# An antibody Fv on a Pseudomonadota thioesterase domain-containing protein

Our target was a thioesterase domain-containing protein from Pseudomonadota.

Target sequence: MQLSNPFLQSLGVELVQWAPGEAEFHMSIQSRHLNRQGMLHGGLVATLLDAACGYAGLHAGDGEEEIHGVTVMLNIAYLKAARSGSVIARGRVSRSGRSLYFAEATLVSEGGELLATAQGTFKQGGDRHAS

The binder was an antibody Fv with a heavy chain (HC) and a light chain (LC), each numbered sequentially from its first residue.

Starting design: VH: QVQLVQSGAEVKKPGESVKVSCKASGYGLTKAYLHWVRQAPGQGLEWMGWIRPEKGSTQYNEKFKGRVTITADKSTSTAYMELSSLRSEDTAVYYCARINFYQDYWGQGTTVTVSS VL: DIQMTQSPSSLSASVGDRVTITCKASQNIIFGLAWYQQKPGKAPKLLISSTDRLQSGVPSRFSGSGSGTDFTLTISSLQPEDFATYFCQQHLPFSFTFGQGTKVEIK

Predicted complex (target, then binder):
Amino acid sequence: MQLSNPFLQSLGVELVQWAPGEAEFHMSIQSRHLNRQGMLHGGLVATLLDAACGYAGLHAGDGEEEIHGVTVMLNIAYLKAARSGSVIARGRVSRSGRSLYFAEATLVSEGGELLATAQGTFKQGGDRHAS
Amino acid sequence: QVQLVQSGAEVKKPGESVKVSCKASGYGLTKAYLHWVRQAPGQGLEWMGWIRPEKGSTQYNEKFKGRVTITADKSTSTAYMELSSLRSEDTAVYYCARINFYQDYWGQGTTVTVSS
Amino acid sequence: DIQMTQSPSSLSASVGDRVTITCKASQNIIFGLAWYQQKPGKAPKLLISSTDRLQSGVPSRFSGSGSGTDFTLTISSLQPEDFATYFCQQHLPFSFTFGQGTKVEIK
């Protein structure tokens, strides 16, 4: 499954699992991902959680056209810093409407520690009705 | 449709190694986690490790670290699990599986018997 | 290292019974819990993922619930094909741990 998102690709953020309503991303922490204090940059944490939430609602299902979407709002709780190793972001759609969906995501270290959580609102586009 | 076909049963002596193959068809091997899980006679399931074949990255259960090597050949859509320094307690059915929280696909299992 | 403990290790039940199997983790489960069914001589089969997500083709009499360290699989009305061994399983992103299993037998 190939990402068509150059930003995520450049960061080494990989879509590992993708199904209707759920998405999982992997990233190995590298020095370029760290802030000045040697911890995973908060903006990259946000990127991972945004991707997990957003993609969770974009899986079209078998035989359907690709869905596109944009972030409307993302609220993040930063719970624990990470310095090295790999991280996993998982997103799950919590509620879906005609043009908007709501999703949650968690970011976890390879040791199983909860690093951050997010809740977001996303707008679906593409083949949707405007009426 | 994903199918996982494993190599045939093996009989080994203590101290030898075994290498079990798992060939994927349909969607292929390249993007998902591929797991190895074993089950000794009359016992539960024991996770051994996974590989992401696209990158070749692996993760192992600490119990087997140093003895297990999981590899993949993308050109043949085949993954391998090699277990070295075999002991009688390694007698088990070994499964390869694509496991995620959405779906699971399992190989038919490979019986490995370790006896003198 | 997360340990998963199932209760009971075995049970006897009749067709039509409500069956409840519990799984307790040694620490909080963040990504939720999976439940598998295994019949003799066959590979396991995923029934429920993410604590409560019923897999396609799995009968609605199966349900999952729980949070934190305590999780439950329920079969609302046991059918003949449900006599099997059930495993819970947590999957941290980089490791998997199975419970020891619960065998459901005919009474």

Everything you will hear about structure or binding is a model's prediction, and no experiment has yet tested any of it.

## HC Y33 and HC N100: CDR-H1 and CDR-H3

The first design carried the substitution HC Y33->W, in CDR-H1. Its predicted affinity was essentially unchanged, so the starting design remained the parent. Y33 had packed against the target's V16. W33 kept that contact and added one with H26. One large aromatic side chain had replaced another, which probably explains why so little changed.

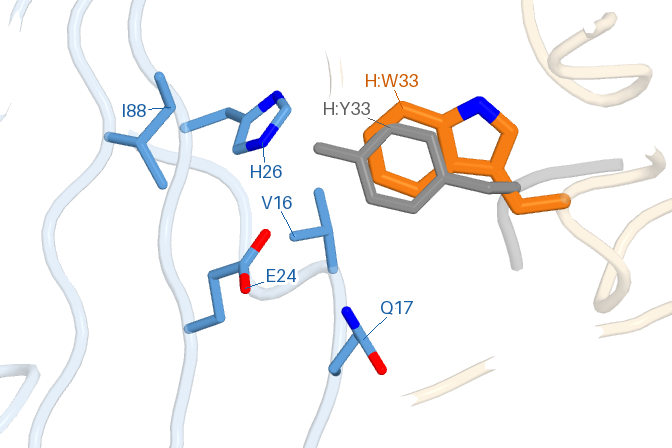
Close-up of HC Y33->W, with the old side chain gray, the new one orange, and the target's V16, Q17, E24, H26 and I88 blue. Only one of the repeated predictions is pictured each time, with dashes for its possible hydrogen bonds; only those that persist from model to model count as bonds in the text.

Next came HC N100->H, in CDR-H3. Again the predicted effect was close to nil, and the parent stayed as it was. N100 had packed on the target's Q17, whereas H100 kept only a marginal contact there. The likely reading is that this contact added little to predicted binding in the starting design.

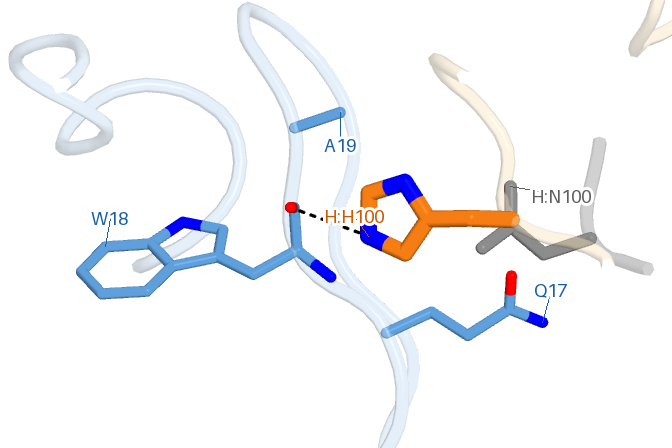
Close-up of HC N100->H, shown with the target's Q17, W18 and A19.

## LC R53 and LC I30: CDR-L2 and CDR-L1

The third design had LC R53->H, in CDR-L2. It was a much poorer predicted binder, and the parent was kept. R53 had formed a salt bridge with the target's E22 and a hydrogen bond to the backbone of P20. H53 had neither, only a slight contact with R92. The whole pose also shifted: HC Y27 now touched A19, P20 and H59, while LC S50 lost its hydrogen bond to E22 and LC D52 its salt bridge with R92. Histidine is shorter than arginine and mostly uncharged at neutral pH, so it was probably a weak partner for an acidic residue.

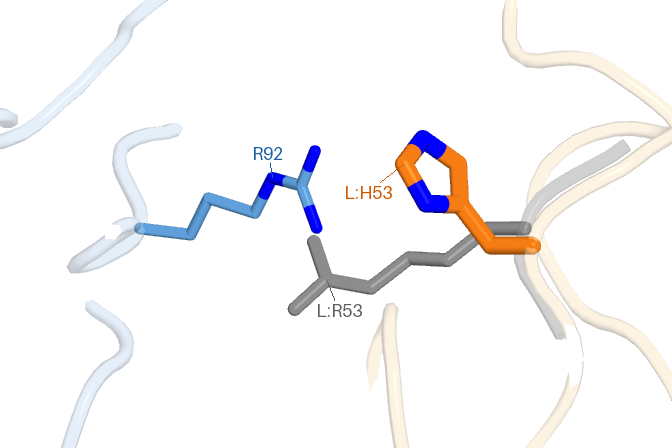
Close-up of HC and LC context around LC R53->H, with the old binder laid onto the new pose and the target's R92 drawn.

In CDR-L1, the substitution was LC I30->F. This one was a better predicted binder than the parent, and it became the new parent. I30 had packed on the target's T106, V108 and L114; F30 packed on E104, T106 and T117. Its neighbor LC F31 let go of I88 and V108 and took up R92 and E104, and HC Y33 gained packing on E24. The larger aromatic ring may simply have offered more surface to the target, though the neighbors' changes could have contributed too.

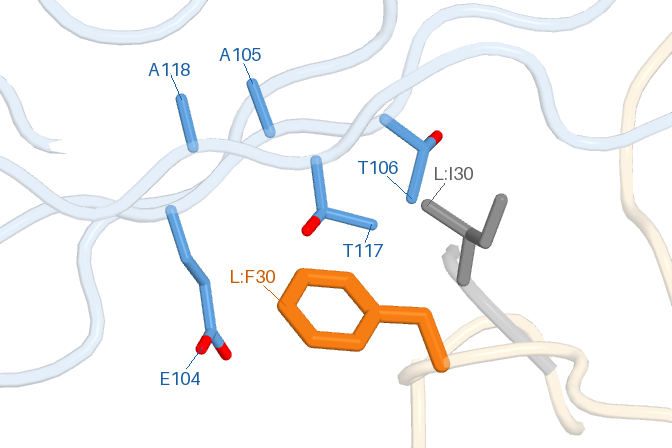
Close-up of LC I30->F, with the old binder laid onto the new pose and the target's E104, A105, T106, T117 and A118 drawn.

With F30 in place, we returned to CDR-L2 for LC R53->L. Predicted affinity fell, and the parent did not change. In this parent, R53 held its salt bridge with the target's E22 and a hydrogen bond to the backbone of G21. L53 made no lasting contact with the target, although LC F30 gained packing on L114. Leucine has no charge to pair with E22, which probably accounts for the loss.

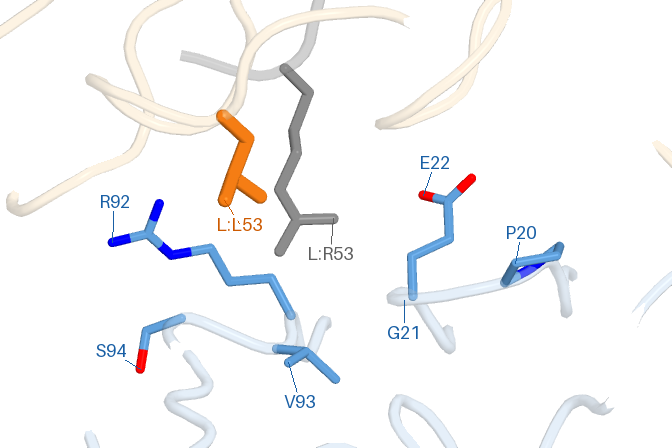
Close-up of LC R53->L, shown with the target's P20, G21, E22, R92, V93 and S94.

## HC F101 and LC S50: CDR-H3 and CDR-L2

The next design carried HC F101->G, in CDR-H3. The predicted effect was strongly negative, leaving the parent in place. F101 had packed across the target's Q17, A19, E22, A23 and R90; G101 kept only a faint contact with R90. HC Y33 also lost its contacts with V16 and E24. Two new polar contacts appeared, a salt bridge from HC K31 to E14 and a hydrogen bond from HC R52 to H26, but they did not offset the damage. Glycine has no side chain to fill the space that phenylalanine had occupied, the simplest explanation here.

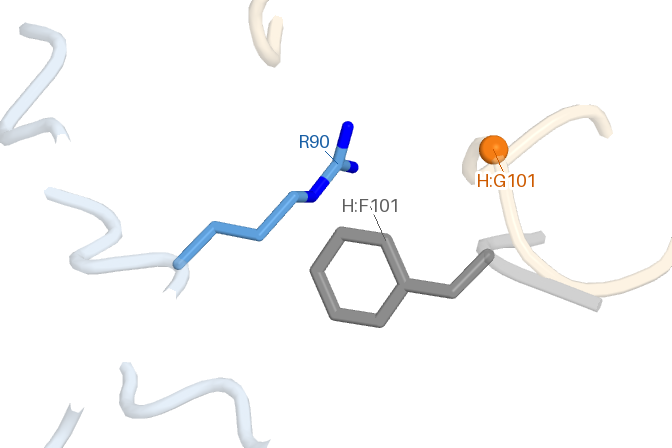
Close-up of HC F101->G, with the old binder laid onto the new pose and the target's R90 drawn.

Then came LC S50->G, in CDR-L2. It was a far poorer predicted binder, and the parent stood. The S50 side chain had made a hydrogen bond to the target's E22, and its backbone made another to R92. G50 kept only the backbone bond. HC Y33 again lost V16 and E24, while HC R52 gained a hydrogen bond to H26 and HC Y102 gained packing on Q17. The missing hydroxyl is a plausible cause, since without it nothing at this position could bond to E22.

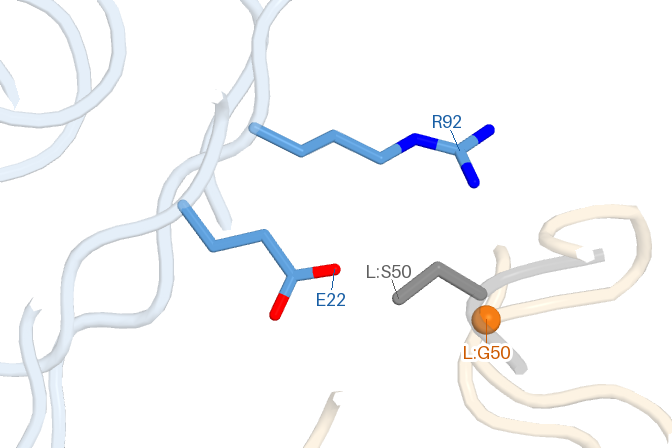
Close-up of LC S50->G, shown with the target's E22 and R92.

Back in CDR-H3, the substitution was HC F101->L. Predicted binding held level with the parent, which was therefore retained. L101 still packed on the target's Q17, A19, E22 and R90, giving up only A23. Leucine is also bulky and nonpolar, so bulk seems to have counted for more here than an aromatic ring.

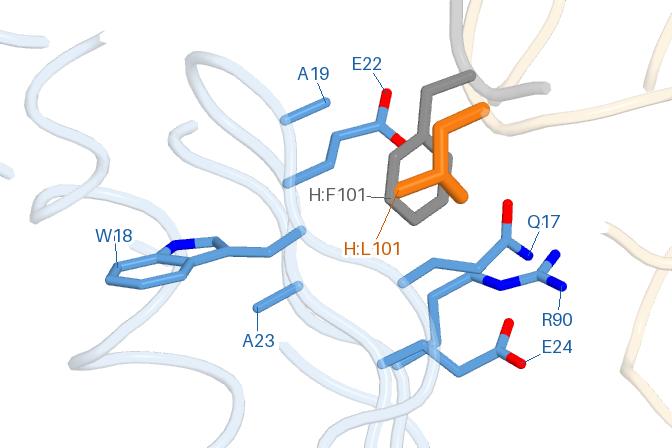
Close-up of HC F101->L, shown with the target's Q17, W18, A19, E22, A23, E24 and R90.

## HC Y33 and HC R52: CDR-H1 and CDR-H2

In CDR-H1, the following design had HC Y33->S. It was a poorer predicted binder, and the parent was unchanged. Y33 had by now been packing on the target's V16, Q17 and E24, with a hydrogen bond to E24. S33 held on to none of this. Nearby, HC R52 switched its salt bridge from E14 to E24, and HC Q59 bonded to the backbone of E110. Serine was probably too small to replace the tyrosine's broad contact.

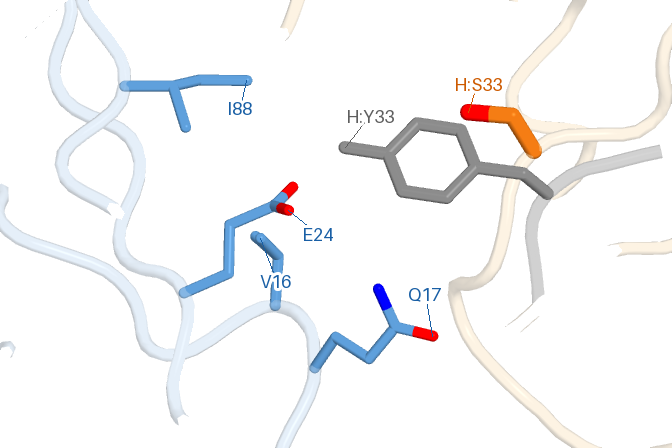
Close-up of HC Y33->S, shown with the target's V16, Q17, E24 and I88.

HC R52->D, in CDR-H2, reversed the charge at its position. The predicted effect was negative, and the parent carried on. R52 had paired with the target's E14 in a salt bridge and packed on V16; D52 made no stable contact. HC Y33 lost its contacts with E24 as well. Aspartate and glutamate are both negatively charged, so repulsion from E14 is a reasonable inference.

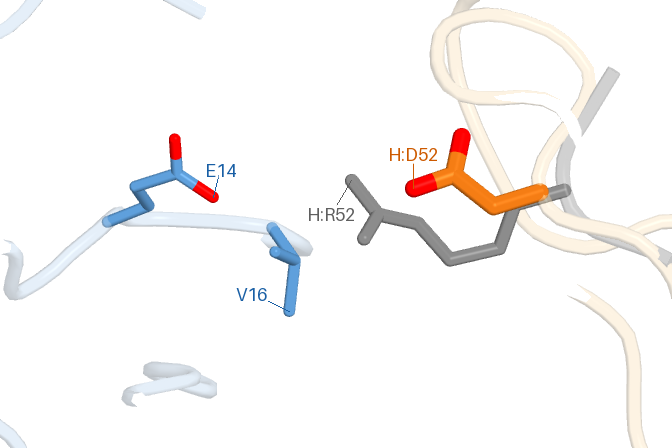
Close-up of HC R52->D, shown with the target's E14 and V16.

A third substitution at the CDR-H1 position was HC Y33->R. Predicted affinity dropped, and the parent was not replaced. R33 did form a salt bridge with the target's E24, but the packing on V16, Q17 and E24 was gone, along with the tyrosine's hydrogen bond. It appears that one charged pair did not make up for the lost aromatic contact.

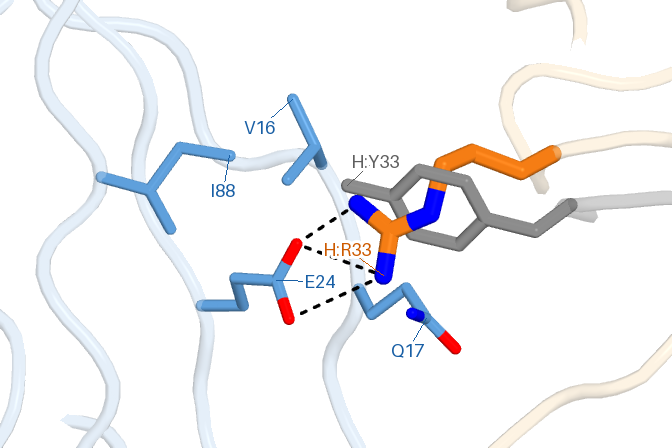
Close-up of HC Y33->R, shown with the target's V16, Q17, E24 and I88.

## LC S50 and LC P93: CDR-L2 and CDR-L3

CDR-L2 came up again with LC S50->L. This was a poorer predicted binder, so the parent remained. L50 packed on the target's E22 and kept the backbone hydrogen bond to R92, but the side-chain hydrogen bond to E22 was lost. A nonpolar side chain is likely a poor match for a charged glutamate.

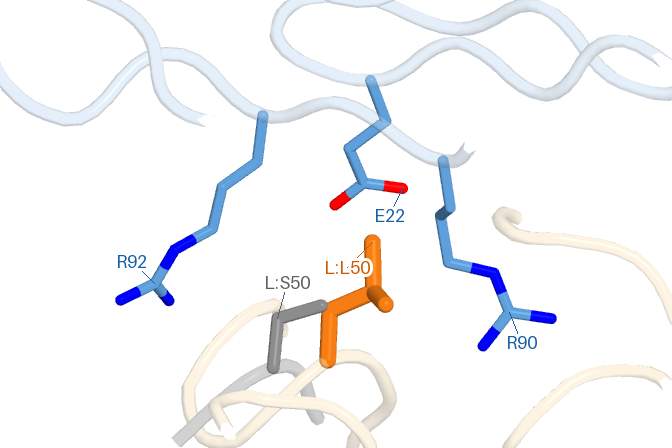
Close-up of LC S50->L, shown with the target's E22, R90 and R92.

The same position then carried LC S50->A. Predicted affinity fell sharply, and the parent was kept. A50 retained the backbone bond to the target's R92 but not the bond to E22, and HC Y33 lost V16 and E24. Alanine is essentially serine without its hydroxyl, so this design pointed most directly to that group.

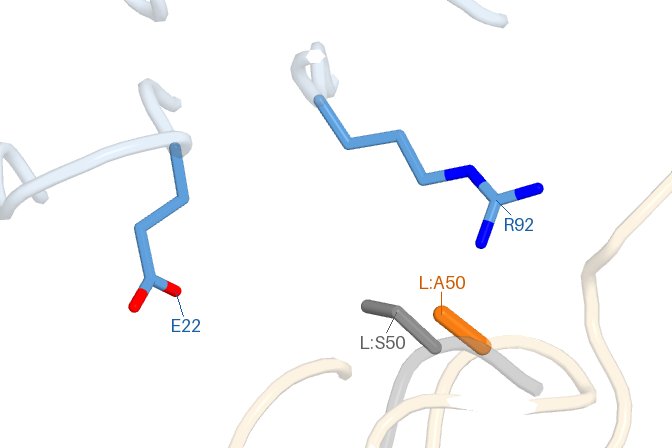
Close-up of LC S50->A, shown with the target's E22 and R92.

In CDR-L3, the substitution was LC P93->L. The predicted effect was positive, and this design became the new parent. P93 had packed on the target's I88, R90 and V108; L93 packed on V108, G112 and E113. The pose shifted too, and HC Y33 exchanged V16 and E24 for H26 and E110, with a hydrogen bond to E110. Leucine's longer, more flexible side chain may have helped, but the contacts cannot separate its share from that of the shift.

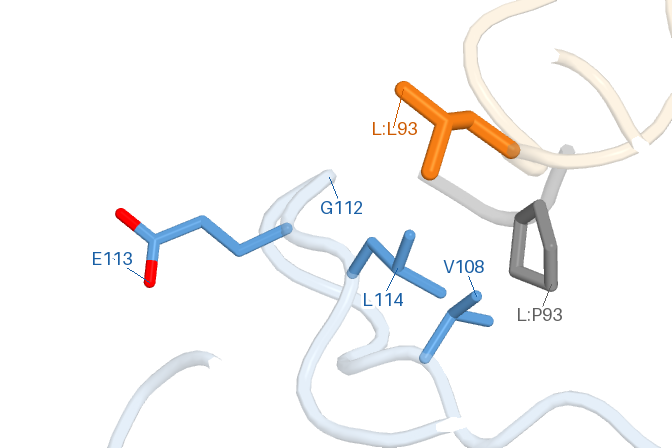
Close-up of LC P93->L, with the old binder laid onto the new pose and the target's V108, G112, E113 and L114 drawn.

## The final design

That last parent, carrying LC I30->F and LC P93->L, was the best of the series, and a far better predicted binder than the starting design.

Final design: VH: QVQLVQSGAEVKKPGESVKVSCKASGYGLTKAYLHWVRQAPGQGLEWMGWIRPEKGSTQYNEKFKGRVTITADKSTSTAYMELSSLRSEDTAVYYCARINFYQDYWGQGTTVTVSS VL: DIQMTQSPSSLSASVGDRVTITCKASQNIFFGLAWYQQKPGKAPKLLISSTDRLQSGVPSRFSGSGSGTDFTLTISSLQPEDFATYFCQQHLLFSFTFGQGTKVEIK

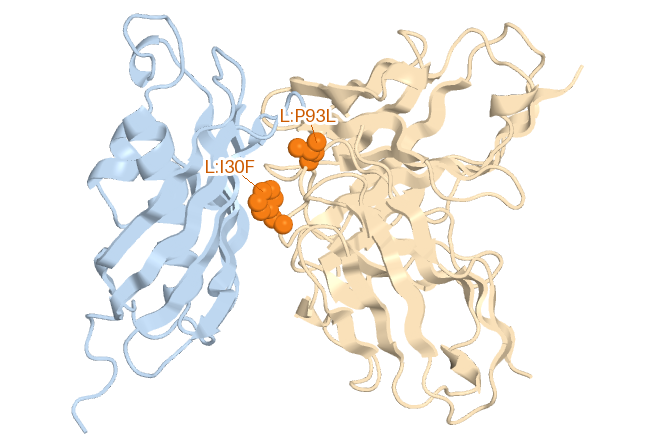
The whole final complex, with the target pale blue, the binder pale orange, and the side chains that differ from the start shown as orange spheres.

## What this target wants from a binder

The predictions favored a binder that answered the target's acidic residues with the right polar groups and covered the surface between them with bulky side chains.

LC R53 faced E22, and neither histidine nor leucine could stand in for arginine. HC R52 faced E14, where a negative charge was unfavorable. LC S50 appeared to need its hydroxyl near E22, as glycine, alanine and leucine all did worse.

For packing, HC position 101 accepted phenylalanine or leucine but not glycine. HC position 33 favored a large aromatic: tryptophan matched tyrosine in the starting design, while serine and arginine fell short in the later parent. Those results predated the final shift in pose, so they carry some doubt. On the light chain, phenylalanine at 30 and leucine at 93 were favored, the latter with its cause unresolved. HC N100 looked tolerant, though only histidine was tried, and only in the starting design.

What the predictions advised against was losing bulk at HC 101 or HC 33, losing the positive charge at LC 53 or HC 52, and removing the hydroxyl at LC 50.